# A nanobody against the strands of a Streptomyces lipocalin-family protein

An arginine, flanked on its strand by a threonine's neighbors on one side and glutamate's on the other, marked the site studied here.

Target: MAEDIPHLIGKFELTSPEHYDAYLGAVGMGLAQRSLAVSAAPVDEFTATATGYRLRVRTALRTIIQEFELGVGFGWKNEAELDAKTTFTGSGDQGLVEVDLLDGGGAITVLWTPAPQGMTKVFSFGGATFTCAYKRIG

Starting nanobody: QVQLQESGGGLVQPGGSLRLSCAASGDTSSIELMGWYRQSPGKQRELVATIDSGGGTRHVYSVKGRFTISRENAKNAWYLQMNSLKPEDTGVYYCHAIDDSDEDSWGQGTQVTVSS

In silico complex, binder last:
Amino acid sequence: MAEDIPHLIGKFELTSPEHYDAYLGAVGMGLAQRSLAVSAAPVDEFTATATGYRLRVRTALRTIIQEFELGVGFGWKNEAELDAKTTFTGSGDQGLVEVDLLDGGGAITVLWTPAPQGMTKVFSFGGATFTCAYKRIG
Amino acid sequence: QVQLQESGGGLVQPGGSLRLSCAASGDTSSIELMGWYRQSPGKQRELVATIDSGGGTRHVYSVKGRFTISRENAKNAWYLQMNSLKPEDTGVYYCHAIDDSDEDSWGQGTQVTVSS
Repeated sequence: MAEDIPHLIGKFELTSPEHYDAYLGAVGMGLAQRSLAVSAAPVDEFTATATGYRLRVRTALRTIIQEFELGVGFGWKNEAELDAKTTFTGSGDQGLVEVDLLDGGGAITVLWTPAPQGMTKVFSFGGATFTCAYKRIG
Repeated sequence: QVQLQESGGGLVQPGGSLRLSCAASGDTSSIELMGWYRQSPGKQRELVATIDSGGGTRHVYSVKGRFTISRENAKNAWYLQMNSLKPEDTGVYYCHAIDDSDEDSWGQGTQVTVSS
């Protein structure tokens, strides 16, 4: 179902830290913070909640937790300290689309795509794309 | 187990301010997300704001620019500064935490009434 992301429920560990580092740099995160964020394989975890989903992104720098309903926007300050309006929408068996409309202009788009033993996140910002591979660890 | 206790609610005129406090006890080192929800009369409980372990914040759009969540790790506490209050902000405000095992903890609620 387009409103359900069963193939993304679980834990995923980043296996392409250089691509994630490149993305963080492109959105303005400083070198020291980027080095911490990628230094101990970041783990992304989705769980279902009573009203939607919970995304936990754990890195050596911090743990970010977001609770959301598909199609319902919210405001937050992202990992690069940019204020964003964010919406997650389901995309059939293509997974999940995240759109971050930045207060200063522009947008980040993240395509979360399930794979047999993991997932990918494709970040798009400023005409560039950054493909990050993850392996499923639970 | 984490126990949460709210304080700081009350009656205030439109345009006024309140500061809610949440004190946590128990296994507080396990807390990864701290936040506030509210329940208005006749409505479902809704998110107001959260703050994560890295200081990242999230909010519902109706409170953007008016409410600020903050934390004080040394006291195992977090706060909701509520400015420019409107009648539609009336409700029971609950502090909330998610620990590193994905377990939710809730306070008992504190009443906020914004009335002429």

The target was a lipocalin/fatty-acid binding family protein from an unclassified Streptomyces, possibly one domain of it. The arginine was its R54, which lay near R56, I65 and E67, while F74 and W76 lined another stretch of the site. All structures and binding outcomes here came from prediction, and none was measured. Residues were numbered sequentially along each chain, without an antibody numbering scheme.

## The CDR loops across the strands

The first candidate carried L33I in CDR1, where the binder's leucine rested against target I65. Predicted binding dropped relative to the starting design. The model could not place the variant with confidence. Isoleucine branches closer to the backbone than leucine, which may have spoiled the fit, and L33 was kept.

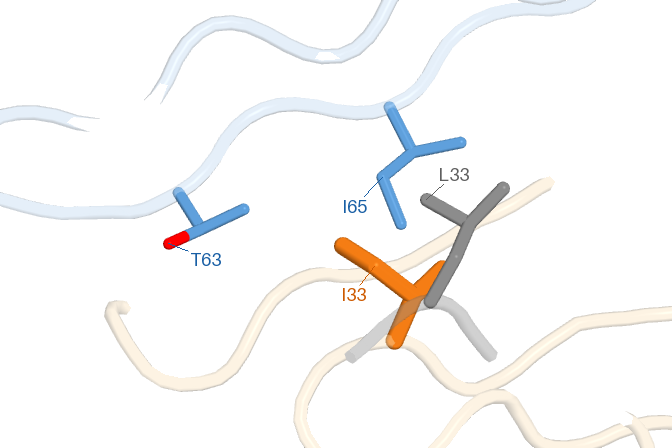
L33I near target T63 and I65, with the old side chain in gray, the new one in orange and target residues in blue. Throughout, dashed lines are the polar contacts of just the one model drawn; a bond that most other predictions lack is treated as absent in the text.

S53H replaced a CDR2 serine that had no persistent contact with the target. The substitution appeared to enhance modeled binding, and this candidate became the running best. The histidine made no lasting contact either, so the contacts did not explain the gain.

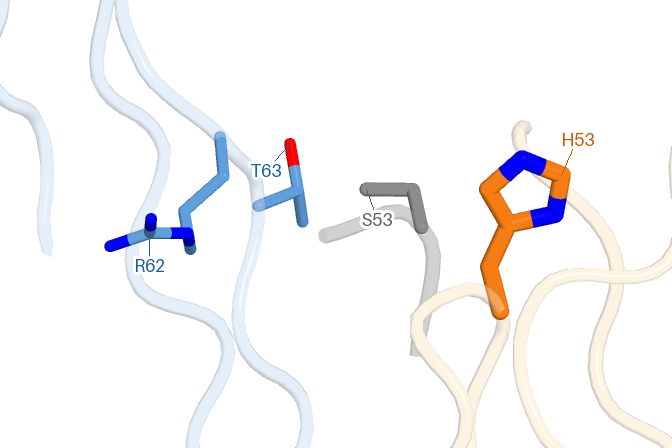
S53H with target R62 and T63.

I98Q altered a CDR3 isoleucine that lay against target R54 and E67. For predicted binding, it was very harmful, and it was discarded. No reliable pose emerged. Charged side chains have nonpolar stems, and a polar amide was probably a poor cover for them.

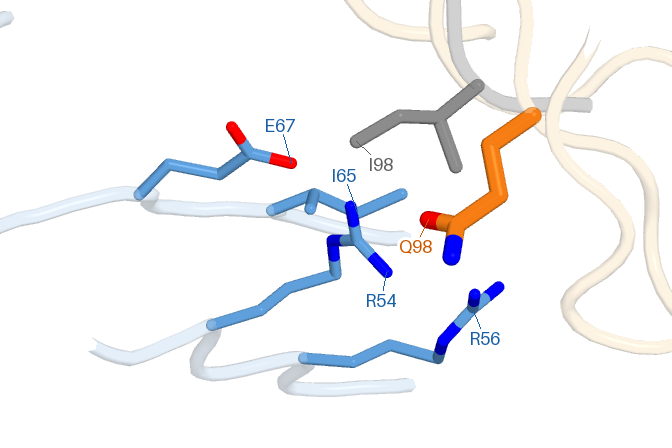
I98Q among target R54, R56, I65 and E67.

## CDR2 and the aromatic stretch

R58E reversed the charge of the binder's R58, which leaned on target Q66, F74 and W76. Binding fell sharply, per the model, and the arginine stayed. The variant's placement was uncertain. Arginine's long chain and flat, positive tip suit aromatic surfaces, and a shorter, negative glutamate presumably could not stand in.

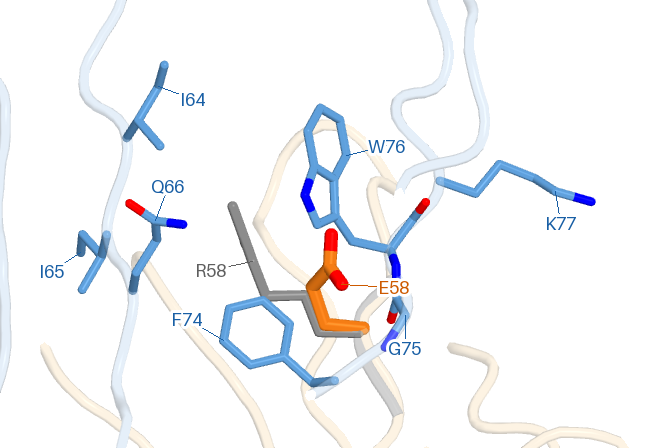
R58E, laid onto the earlier design's pose, with target I64, I65, Q66, F74, G75, W76 and K77.

G56Q added a side chain where the binder's glycine only grazed target K77. Modeled binding improved greatly, making this the running best. The glutamine lay against target W76 and hydrogen-bonded to the backbone of K77, while the binder's R58 lost its contact with W76. Glutamine's reach and polar tip likely let it use both the ring and the exposed backbone.

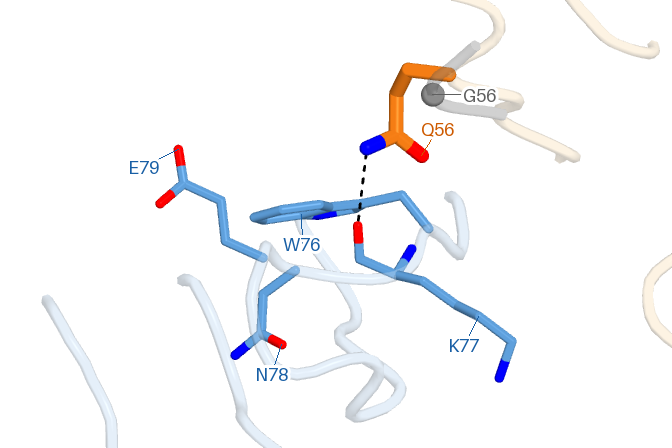
G56Q beside target W76, K77, N78 and E79.

## Acidic residues facing the target's arginines

D102L removed a CDR3 aspartate that formed salt bridges with target R54 and R56, nestled against R54 and hydrogen-bonded to T47, despite the like charge of nearby E45. For predicted binding, the substitution was severely harmful, and it was set aside. The model settled on no dependable pose. Leucine resembles aspartate in shape but lacks its charge and hydrogen bonding, which suggested that those properties mattered.

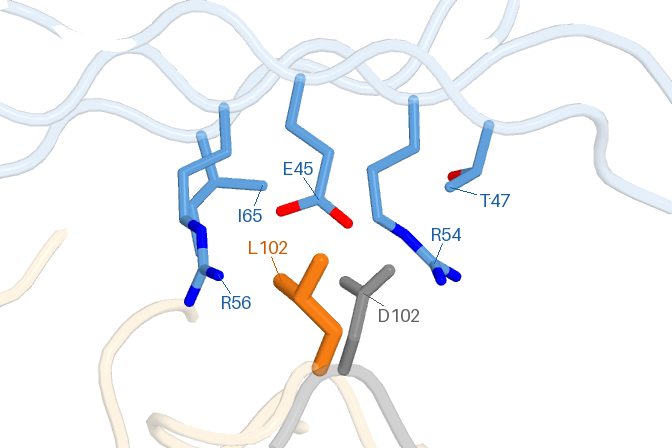
D102L with target E45, T47, R54, R56 and I65.

D104N neutralized another CDR3 aspartate, which paired with target R54 but sat close to the similarly charged E67. Predicted binding declined, and D104 was retained. Asparagine offered R54 a hydrogen bond in place of the salt bridge. The lost attraction apparently outweighed any relief from repulsion.

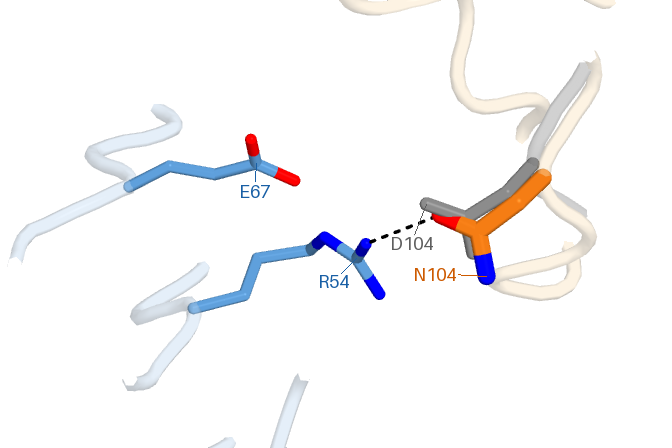
D104N near target R54 and E67.

D102W put a large aromatic ring in place of the binder aspartate that engaged target T47, R54 and R56. It appeared to impair modeled binding badly and was not kept. Tryptophan spread over target E45, T47, R54 and R56, but without the salt bridges or the hydrogen bond. Broad surface contact seemed a poor exchange for complementary charge.

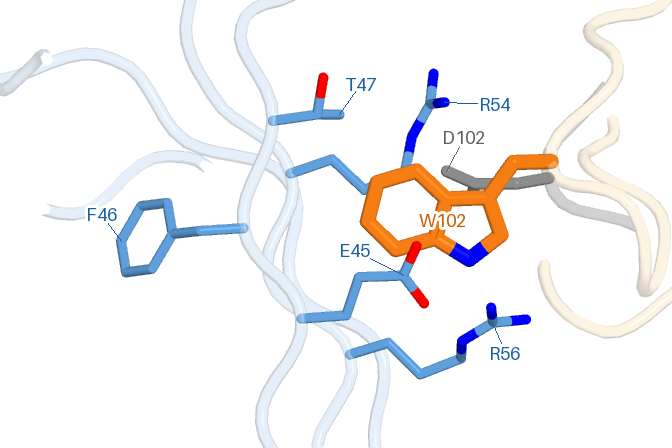
D102W with target E45, F46, T47, R54 and R56.

E32V changed a CDR1 glutamate that formed a salt bridge with target R56 and touched I65. It was strongly detrimental to predicted binding and was dropped. Valine still met I65, but the salt bridge vanished, as did the hydrogen bond from binder D102 to target T47. The glutamate may have helped organize the wider polar network around R56.

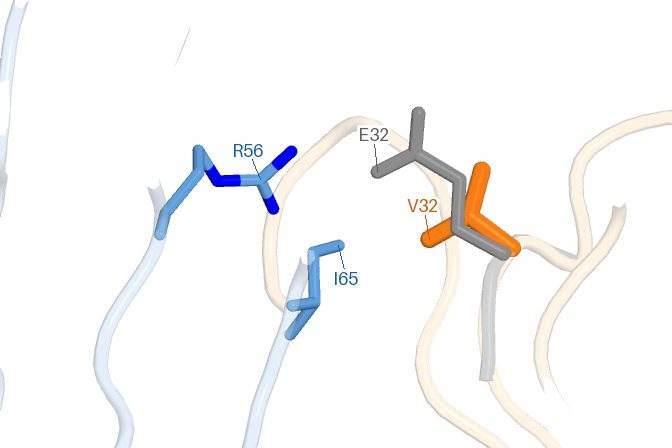
E32V beside target R56 and I65.

E32W placed a larger residue at the same binder position, where glutamate met target R56 and I65. Binding dropped, per the model, and E32 remained. Tryptophan contacted target T63 and I65, while the salt bridge and the bond from binder D102 to target T47 were again lost. Its extra surface may explain why it cost less than valine, though neither replaced the acid.

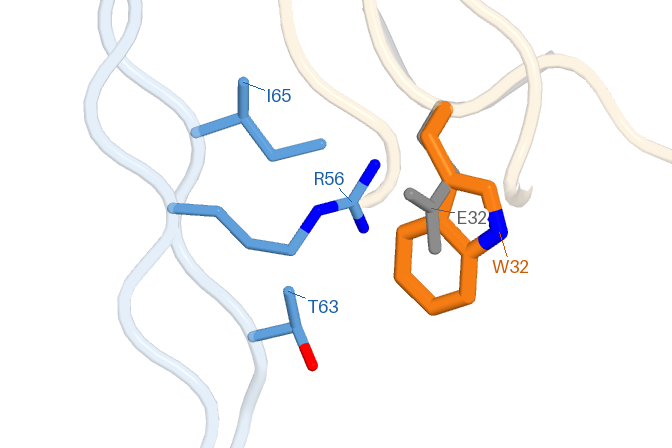
E32W with target R56, T63 and I65.

D102Y offered a ring and a hydroxyl where the binder's aspartate bonded to target T47, R54 and R56. Modeled binding suffered greatly, leaving the running best unchanged. The complex could not be predicted with confidence. A hydroxyl can form hydrogen bonds, but on a bulky, neutral side chain it was apparently no substitute for a compact carboxylate.

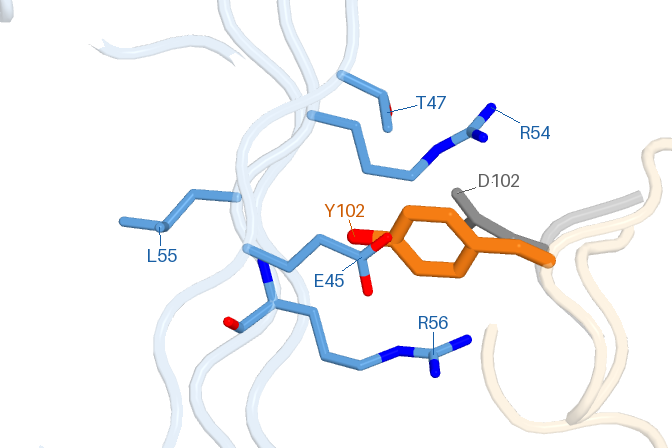
D102Y with target E45, T47, R54, L55 and R56.

## Side-chain size in CDR3 and CDR1

I98V shortened the binder isoleucine lying against target R54 and E67 by a methyl group. For predicted binding this was beneficial, and the candidate became the running best. Valine kept the contact with R54 and gave up the one with E67. Taken with the glutamine result, this suggested a preference for a compact nonpolar group, perhaps because it covered R54 without crowding E67.

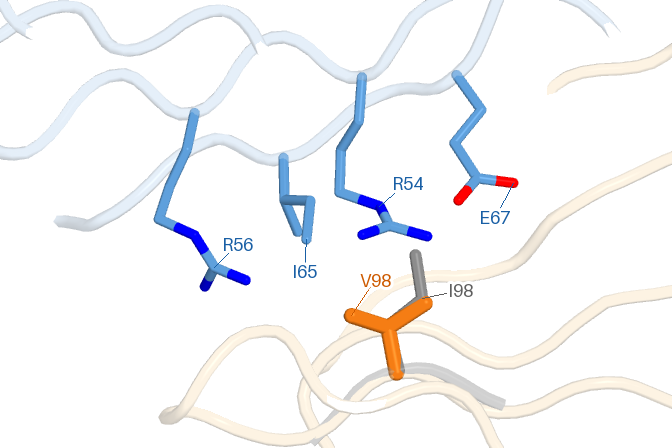
I98V among target R54, R56, I65 and E67.

T28V exchanged a hydroxyl for a methyl group at a CDR1 position with no regular target contact. Binding held about steady, per the model, and the substitution was not carried forward. Valine also stayed clear of the target, so the change probably had little to act on.

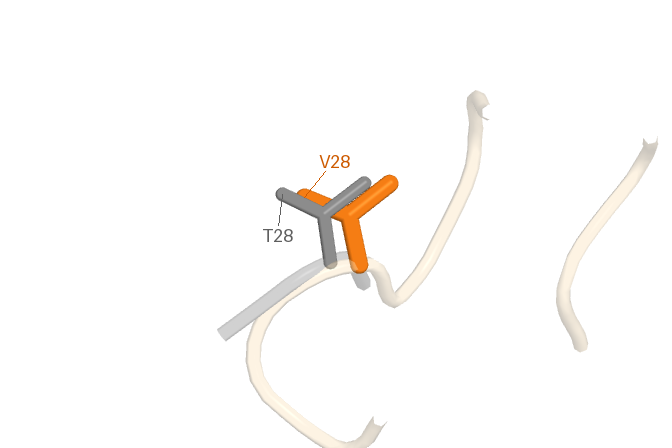
T28V, with no target residue close enough to be drawn.

D102A trimmed away the binder carboxylate that linked target T47, R54 and R56. It appeared to weaken modeled binding, and the aspartate was kept. Alanine only brushed R54, and binder D99 lost its backbone hydrogen bond to target R56. The penalty was smaller than with leucine, tryptophan or tyrosine, suggesting that losing the acid was costly and that bulk added to the cost.

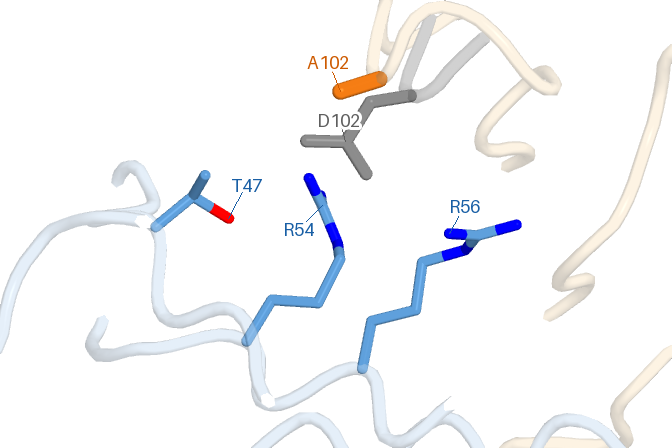
D102A with target T47, R54 and R56.

L33V shortened the binder leucine, which by then touched both target I65 and E67. It was harmful to predicted binding and was not adopted. Valine reached only I65. Binder E32 gained contact with target I65 and binder T50 with target E67, but binder R58 lost its hydrogen bond to target Q66. Both valine and isoleucine branch next to the backbone, so leucine's shape probably mattered along with its nonpolar character.

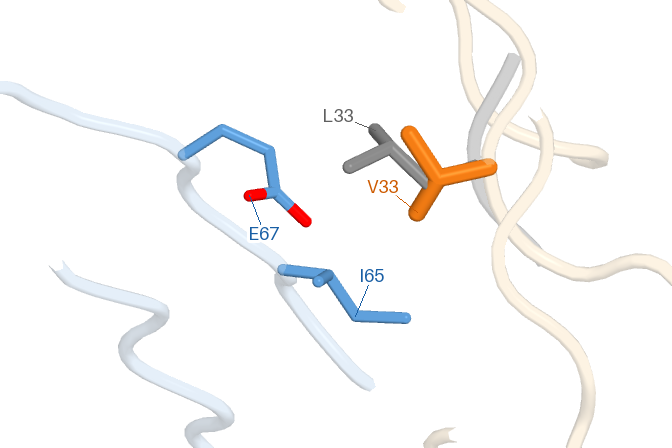
L33V beside target I65 and E67.

## The interface as a whole

The best design combined S53H, G56Q and I98V. Its predicted binding was far better than that of the starting nanobody, and its interface was modeled with confidence.

Final nanobody: QVQLQESGGGLVQPGGSLRLSCAASGDTSSIELMGWYRQSPGKQRELVATIDHGGQTRHVYSVKGRFTISRENAKNAWYLQMNSLKPEDTGVYYCHAVDDSDEDSWGQGTQVTVSS

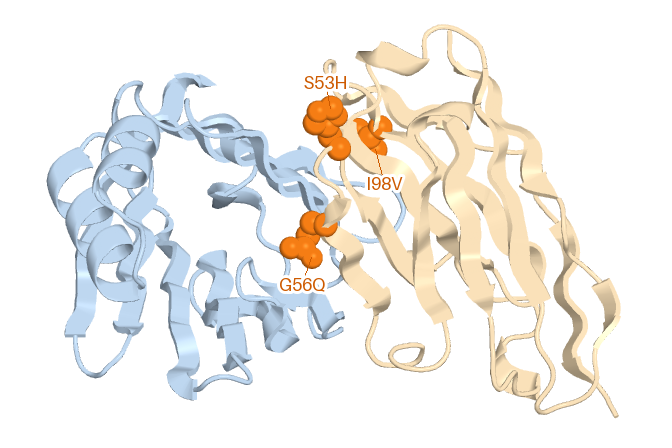
The final complex, with the target in pale blue, the binder in pale orange and the side chains that differ from the start as orange spheres.

The predictions favored acids at binder positions 32, 102 and 104, facing target R54 and R56. Between the charged groups they favored nonpolar side chains of particular shape: leucine at 33 against target I65 and E67, and valine at 98 against R54. Along the aromatic stretch, they favored binder R58 against target Q66 and F74, and binder Q56 reaching W76 and the backbone of K77. Histidine was preferred to serine at binder position 53, for no evident reason. Binder H59 and Y61 also paired with the target backbone at G75 and G73, although neither was varied.

The predictions argued against neutralizing the binder's interface acids, especially with a bulky residue at 102, and against reversing the charge at 58, putting a polar amide at 98 or branching near the backbone at 33.